Fitting a nanobody to an archaeal FeoA-like domain

An arginine stands out on one helix of this target, a long, charged side chain among leucines. Beside that helix runs an exposed strand edge, and together they form the site our nanobody faces. The protein is a ferrous iron transporter FeoA-like domain-containing protein from Thermoprotei.

Target sequence: MIPLSTAQEGSLVRVVNVMSGKGLMLRLAELGITPGSIVRVVKVFGSGPILLDVKGSRIAIGRGAAMKIFVEVIGGER

Starting nanobody: QVQLVESGGGLVQAGGSLRLSCAASGRTSSLDNTGWFRQAPGKEREIVGAILLGSGETYYADSVRGRVTISRDYAQNTVYLQMNSLKPEDTAVYYCAASRGHPFIIALRESAFDYWGQGTQVTVSS

Every structure here is computed, and every change in binding is a prediction rather than a measurement. Numbering runs straight along each chain, without antibody conventions.

In the starting model, the binder's CDR3 pairs its backbone with the target's R58, A60 and G62 and reaches the helix bearing that arginine, R27. CDR2 lies across the target's F45, G48 and L51. A script picks the swaps, always in the binder, and each mutant is compared with the parent, the best design so far.

1. With the starting design as the baseline, F104E raises predicted affinity. This CDR3 position keeps its backbone hydrogen bond to the target's G62, while the glutamate adds contact with A65 and a hydrogen bond to its backbone. A65 lies near the start of a helix, where exposed amides tend to welcome a negative charge. This mutant becomes the parent.

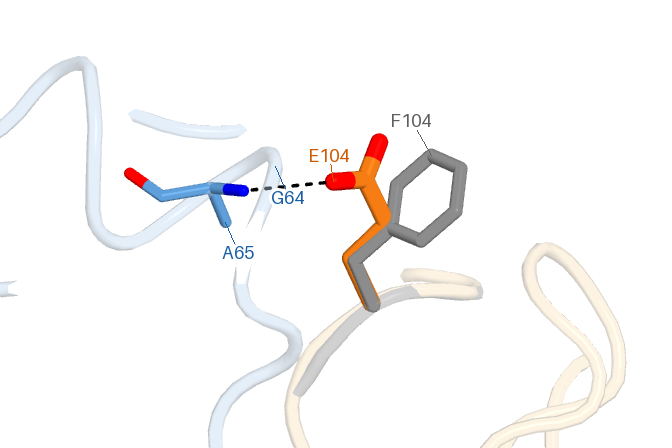
F104E beside the target's G64 and A65, with the old side chain gray, the new one orange and target residues blue. Here and below, any dashes link polar atoms that lie close in one sampled model; only those that persist from model to model count as bonds in the text.

2. The E57Q + Y59W + L108D variant is modelled as a much weaker binder. In the parent's CDR2, E57 hydrogen-bonds to the backbone of the target's R63 and Y59 rests against F45 and L51; in CDR3, L108 lies along the target's R58 and A60. The mutant finds no reliable placement, so no single swap can be blamed.

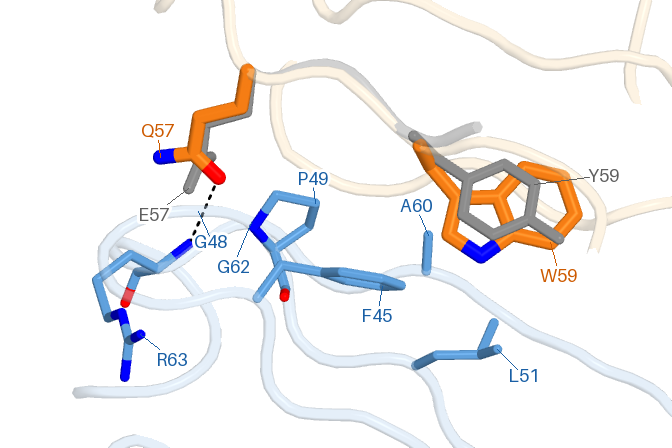
E57Q and Y59W near the target's F45, L51, G62 and R63.

3. For I105F, the prediction is strongly unfavorable. The CDR3 isoleucine sits among the target's R27, L31, I59 and I61, and phenylalanine reaches L24 and L28 as well. Touching more does not mean fitting better: the rigid ring is probably too bulky for this hollow between helix and strand.

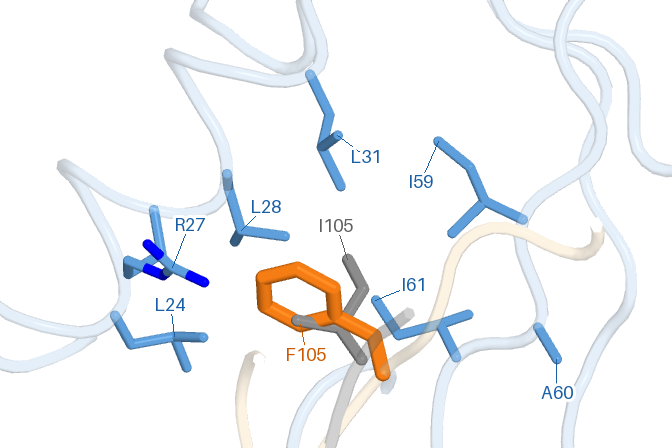
I105F among the target's L24, R27, L28, L31, I59 and I61.

4. As a result of G101Y, predicted affinity is lost. The CDR3 glycine only grazes the target's R27, whereas tyrosine hydrogen-bonds with R27 and E30 and leans on L31. Meanwhile, the binder's I105 trades the target's I59 for L24, so the new contacts may come at the price of a reshaped loop.

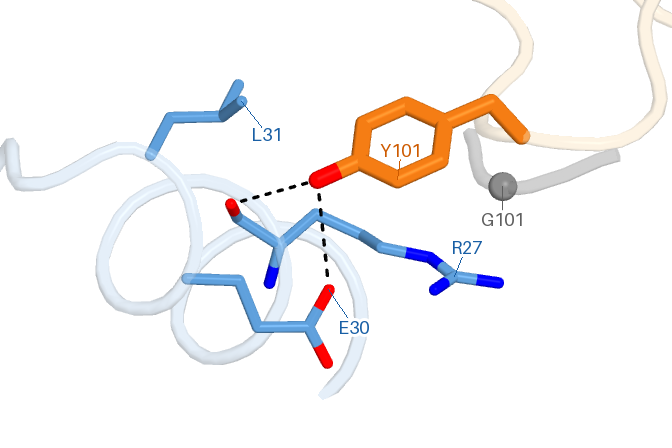
G101Y beside the target's R27, E30 and L31.

5. Carrying T34I + G101T + E104F, the modelled complex appears far less stable than the parent. Position 34, in CDR1, makes no lasting target contact either way. T101 gains a backbone hydrogen bond to the target's R27, but F104 gives up the one to A65. Undoing the first mutant's gain probably accounts for part of the drop.

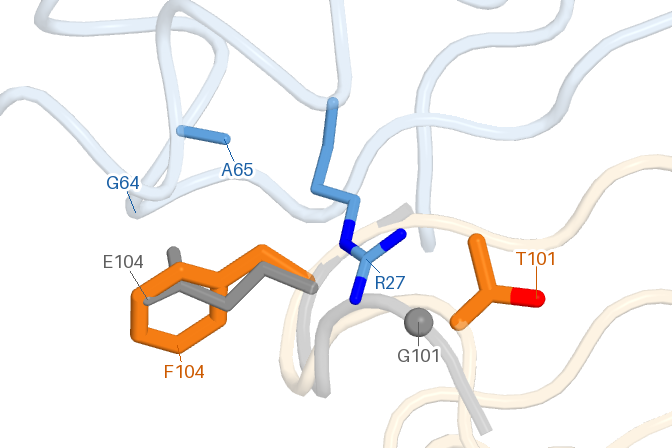
E104F and G101T with the target's R27, G64 and A65.

6. Against the parent, E104Q lowers predicted affinity. Glutamine keeps the same hydrogen bonds to the target's G62 and A65, so the contacts alone do not explain it. What disappears is the charge, which suggests that this helix end, with the target's R63 and K68 nearby, prefers an acid.

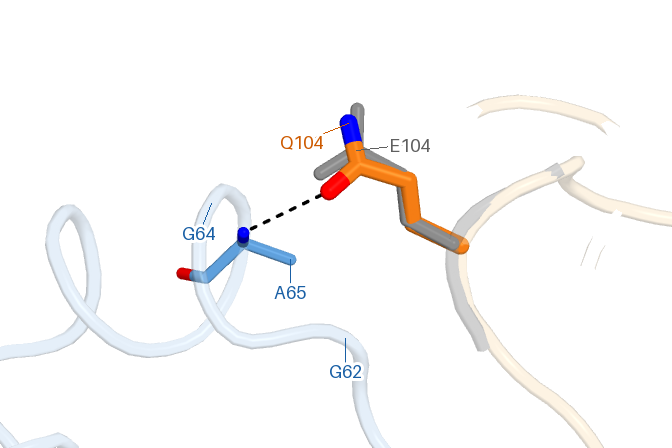
E104Q next to the target's G62, G64 and A65.

7. The G101A variant is seemingly a weaker binder in the model. One added methyl group turns a glancing touch on the target's R27 into firmer contact, yet does not pay. Since tyrosine also loses here, CDR3 may need a backbone shape that glycine adopts most easily.

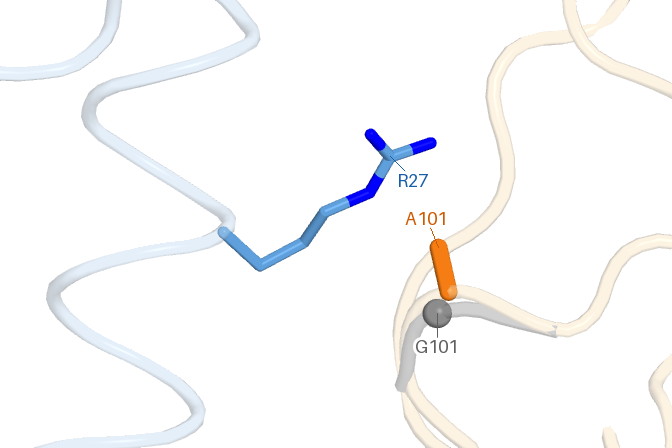
G101A beside the target's R27.

8. E104G + I106G + L108I comes out as strongly unfavorable for predicted binding. In the parent, these CDR3 residues make backbone hydrogen bonds to the target's G62, A60 and R58, respectively. The mutant cannot be placed with confidence. Glycine could still form such bonds, but two of them may leave the strand too floppy.

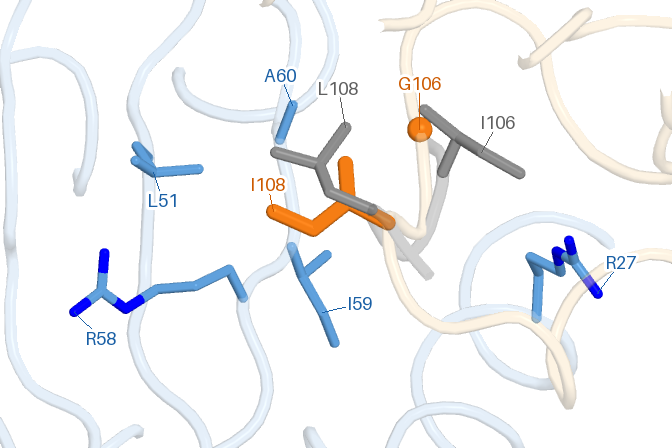
L108I and I106G near the target's R58, I59 and A60.

9. With R100I + I105V + L108I, some computed affinity is lost. In CDR3, position 100 drops its faint contact with the target's R27, while I108 preserves the leucine's contacts. The shorter V105 touches L28 and I61 but lets go of R27, L31 and I59. An underfilled hollow is a plausible cause, though these swaps are not separated.

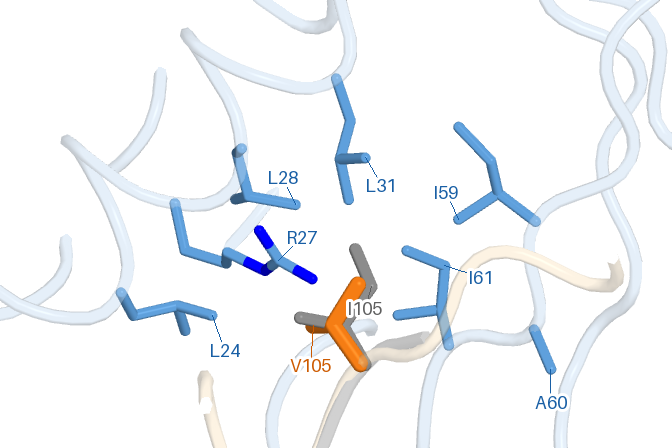
I105V among the target's L28, L31, I59 and I61.

10. With R100E + E104W + L108W aboard, the predicted complex looks much less stable. No dependable binding arrangement emerges. The acid facing the target's A65 is gone, and both ends of the paired CDR3 strand now carry the largest side chain available, which may crowd the site.

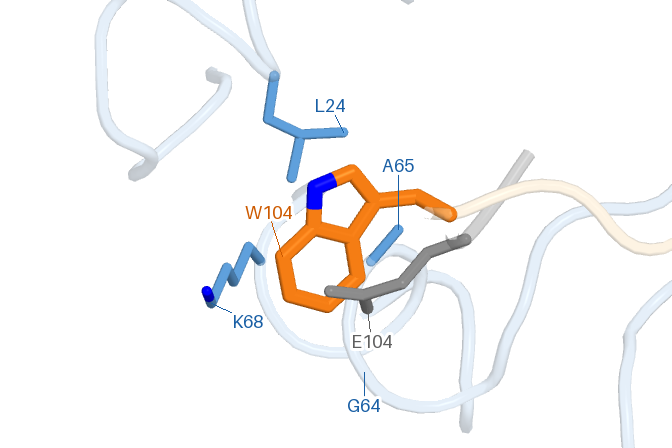
E104W near the target's L24, G64, A65 and K68.

11. Relative to the parent, Y59R + E104Y + L108K sharply lowers predicted affinity. The model gives no trustworthy position in which to read new contacts. The swaps remove the ring lying on the target's F45 and the acid at A65, and add positive charge facing an already basic site; any of these could hurt.

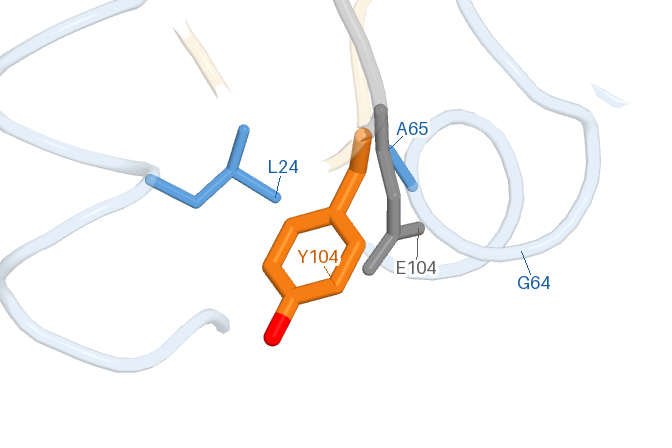
E104Y, laid onto the parent's pose, with the target's L24, G64 and A65.

12. The G101S + H102Y + L108R variant is predicted to bind far more weakly. The parent's H102, in CDR3, rests against the target's L24 and R27, but the mutant's placement is uncertain. Losing the glycine could contribute, as could putting an arginine opposite the target's R58.

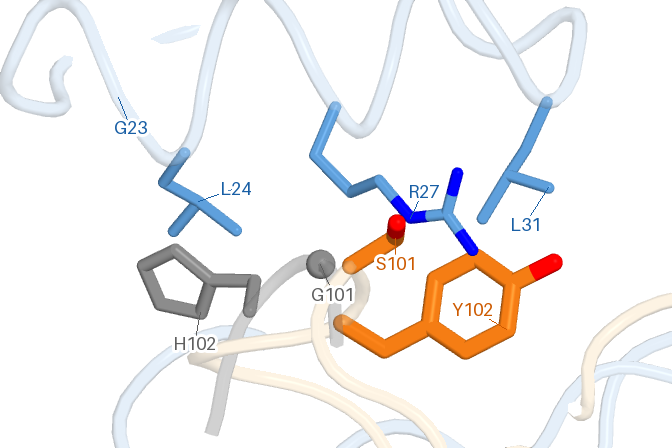
H102Y and G101S, laid onto the parent's pose, near the target's G23, L24, R27 and L31.

13. The computed verdict on L52A + H102N + L108V is strongly unfavorable. All three side chains shrink, including CDR2's L52, which brushes the target's P49 and the stretch from A60 to G62. Again the model settles on no convincing complex, perhaps because too much contact surface goes at once.

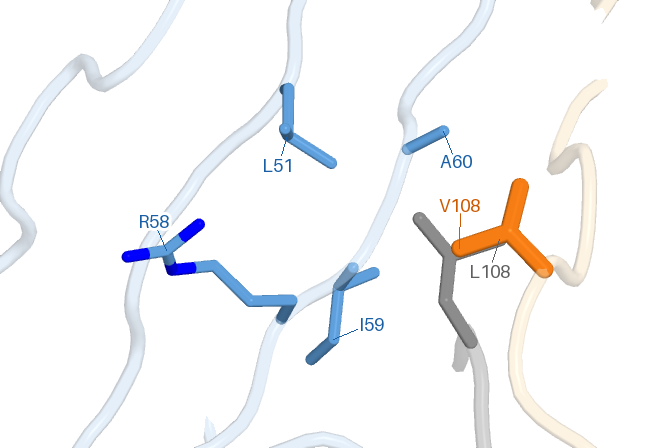
L108V near the target's L51, R58, I59 and A60.

14. Through T58A, predicted affinity is gained. Threonine and alanine alike only skim the target's G48 and P49 from CDR2, so the contacts offer no explanation. The swap is carried forward, joining F104E in the parent.

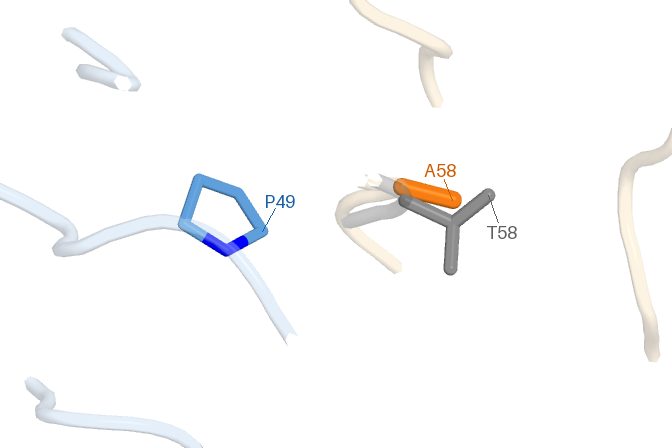
T58A near the target's P49.

15. Carrying Y59S, the computed complex appears far less stable than the parent. Tyrosine covers the target's F45 and L51, while serine leaves both and merely brushes P49 and A60. The binder's I105 also slips away from the target's L31 and I59. The ring likely anchors CDR2 on this hydrophobic patch.

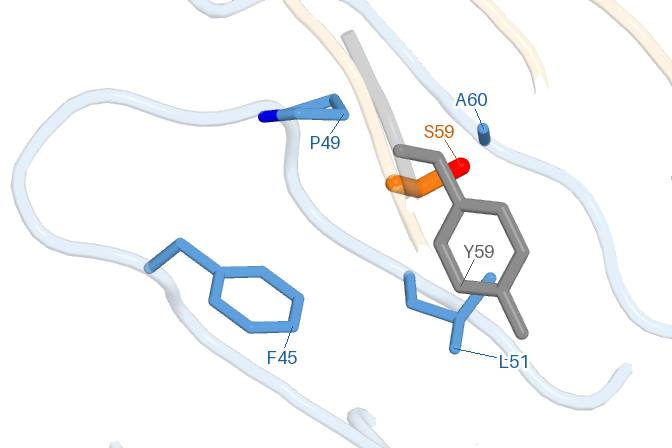
Y59S with the target's F45, P49, L51 and A60.

16. Measured against the parent's prediction, L52F + G54R + A107E raises expected affinity. In CDR2, F52 presses against the target's P49, A60, I61 and G62, which leucine only grazed, while R54 makes no steady contact. In CDR3, E107 turns alanine's slight touches into a salt bridge with the target's R27 and contact with L31. The framework's D62 also pairs with the target's K43. Credit cannot be divided, and all three swaps enter the parent.

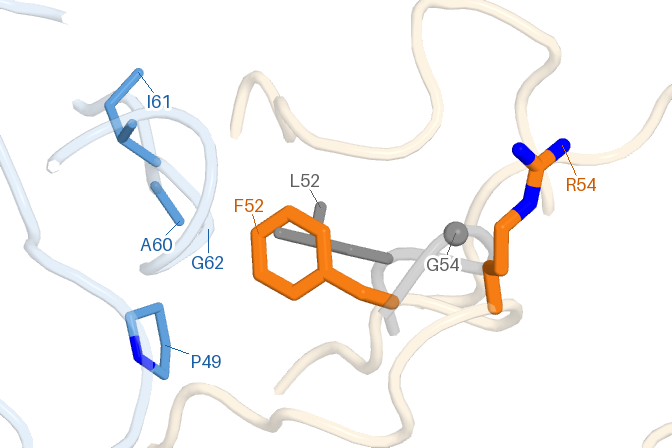
L52F and G54R with the target's P49, A60, I61 and G62.

17. The A58L variant is seemingly no different as a binder in the model. Like alanine, leucine makes only fleeting contact with the target's F45 and P49, so the extra bulk apparently finds nothing to fill. The parent keeps A58.

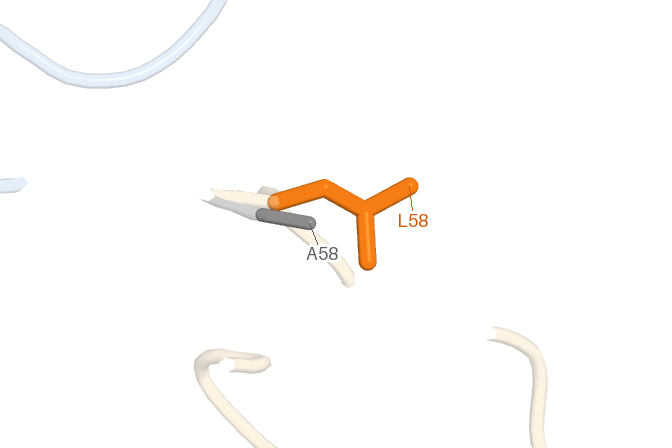
A58L, with no target residue close enough to be drawn.

18. For E107Q, the prediction is little or no effect. The salt bridge to the target's R27 becomes a hydrogen bond, and contact with L31 persists. Unlike position 104, this one seems content with a neutral polar side chain of similar reach. The parent keeps E107.

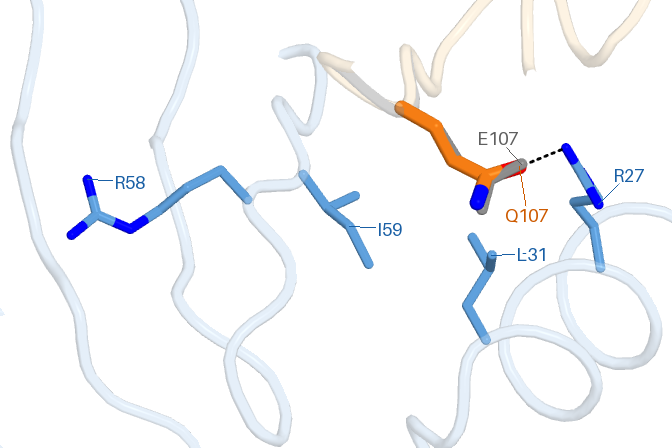
E107Q beside the target's R27, L31, R58 and I59.

19. As a result of L108F, much predicted affinity is lost. Phenylalanine retains the backbone hydrogen bond and contact with the target's R58 and adds L51 and A60, so no missing contact explains the fall. The ring may simply fit this end of the strand poorly.

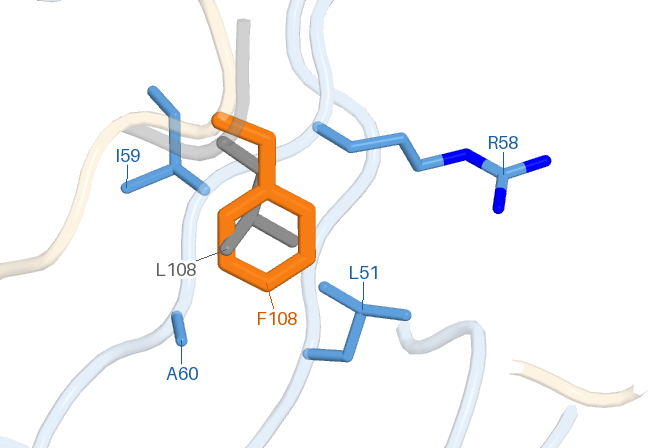
L108F next to the target's L51, R58, I59 and A60.

The best design overall is mutant 16, which carries L52F + G54R + T58A + F104E + A107E. It is predicted to bind far better than the start, with a confidently modelled interface.

Final nanobody: QVQLVESGGGLVQAGGSLRLSCAASGRTSSLDNTGWFRQAPGKEREIVGAIFLRSGEAYYADSVRGRVTISRDYAQNTVYLQMNSLKPEDTAVYYCAASRGHPEIIELRESAFDYWGQGTQVTVSS

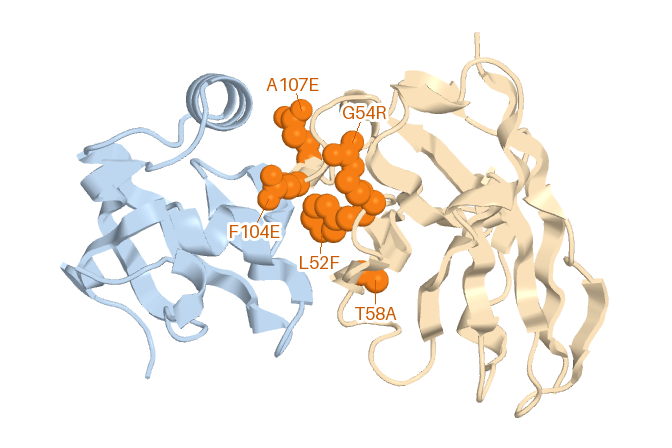
The final complex, with the target pale blue, the binder pale orange and the changed side chains as orange spheres.

So what does this target want? The predictions favor a CDR3 strand whose positions 104, 106 and 108 pair with the backbone of the target's G62, A60 and R58. On that strand, they favor glutamate at 104 for the helix end at A65, isoleucine at 105 for the hydrophobic hollow, and leucine at 108. At 107, glutamate or glutamine can meet the target's R27, while the binder's H102 rests on the same helix and position 101 does best as glycine.

In CDR2, the models favor tyrosine at 59 over the target's F45 and L51, and alanine or leucine rather than threonine at 58. The binder's E57 holds the backbone of the target's R63 and F52 covers P49, though neither is tested alone.

The swaps to avoid, by these predictions, are phenylalanine at 105 or 108, a side chain at 101, loss of the charge at 104 and loss of the ring at 59. Several of these add contacts and still lose, so fit appears to matter more than how much of the target a side chain touches.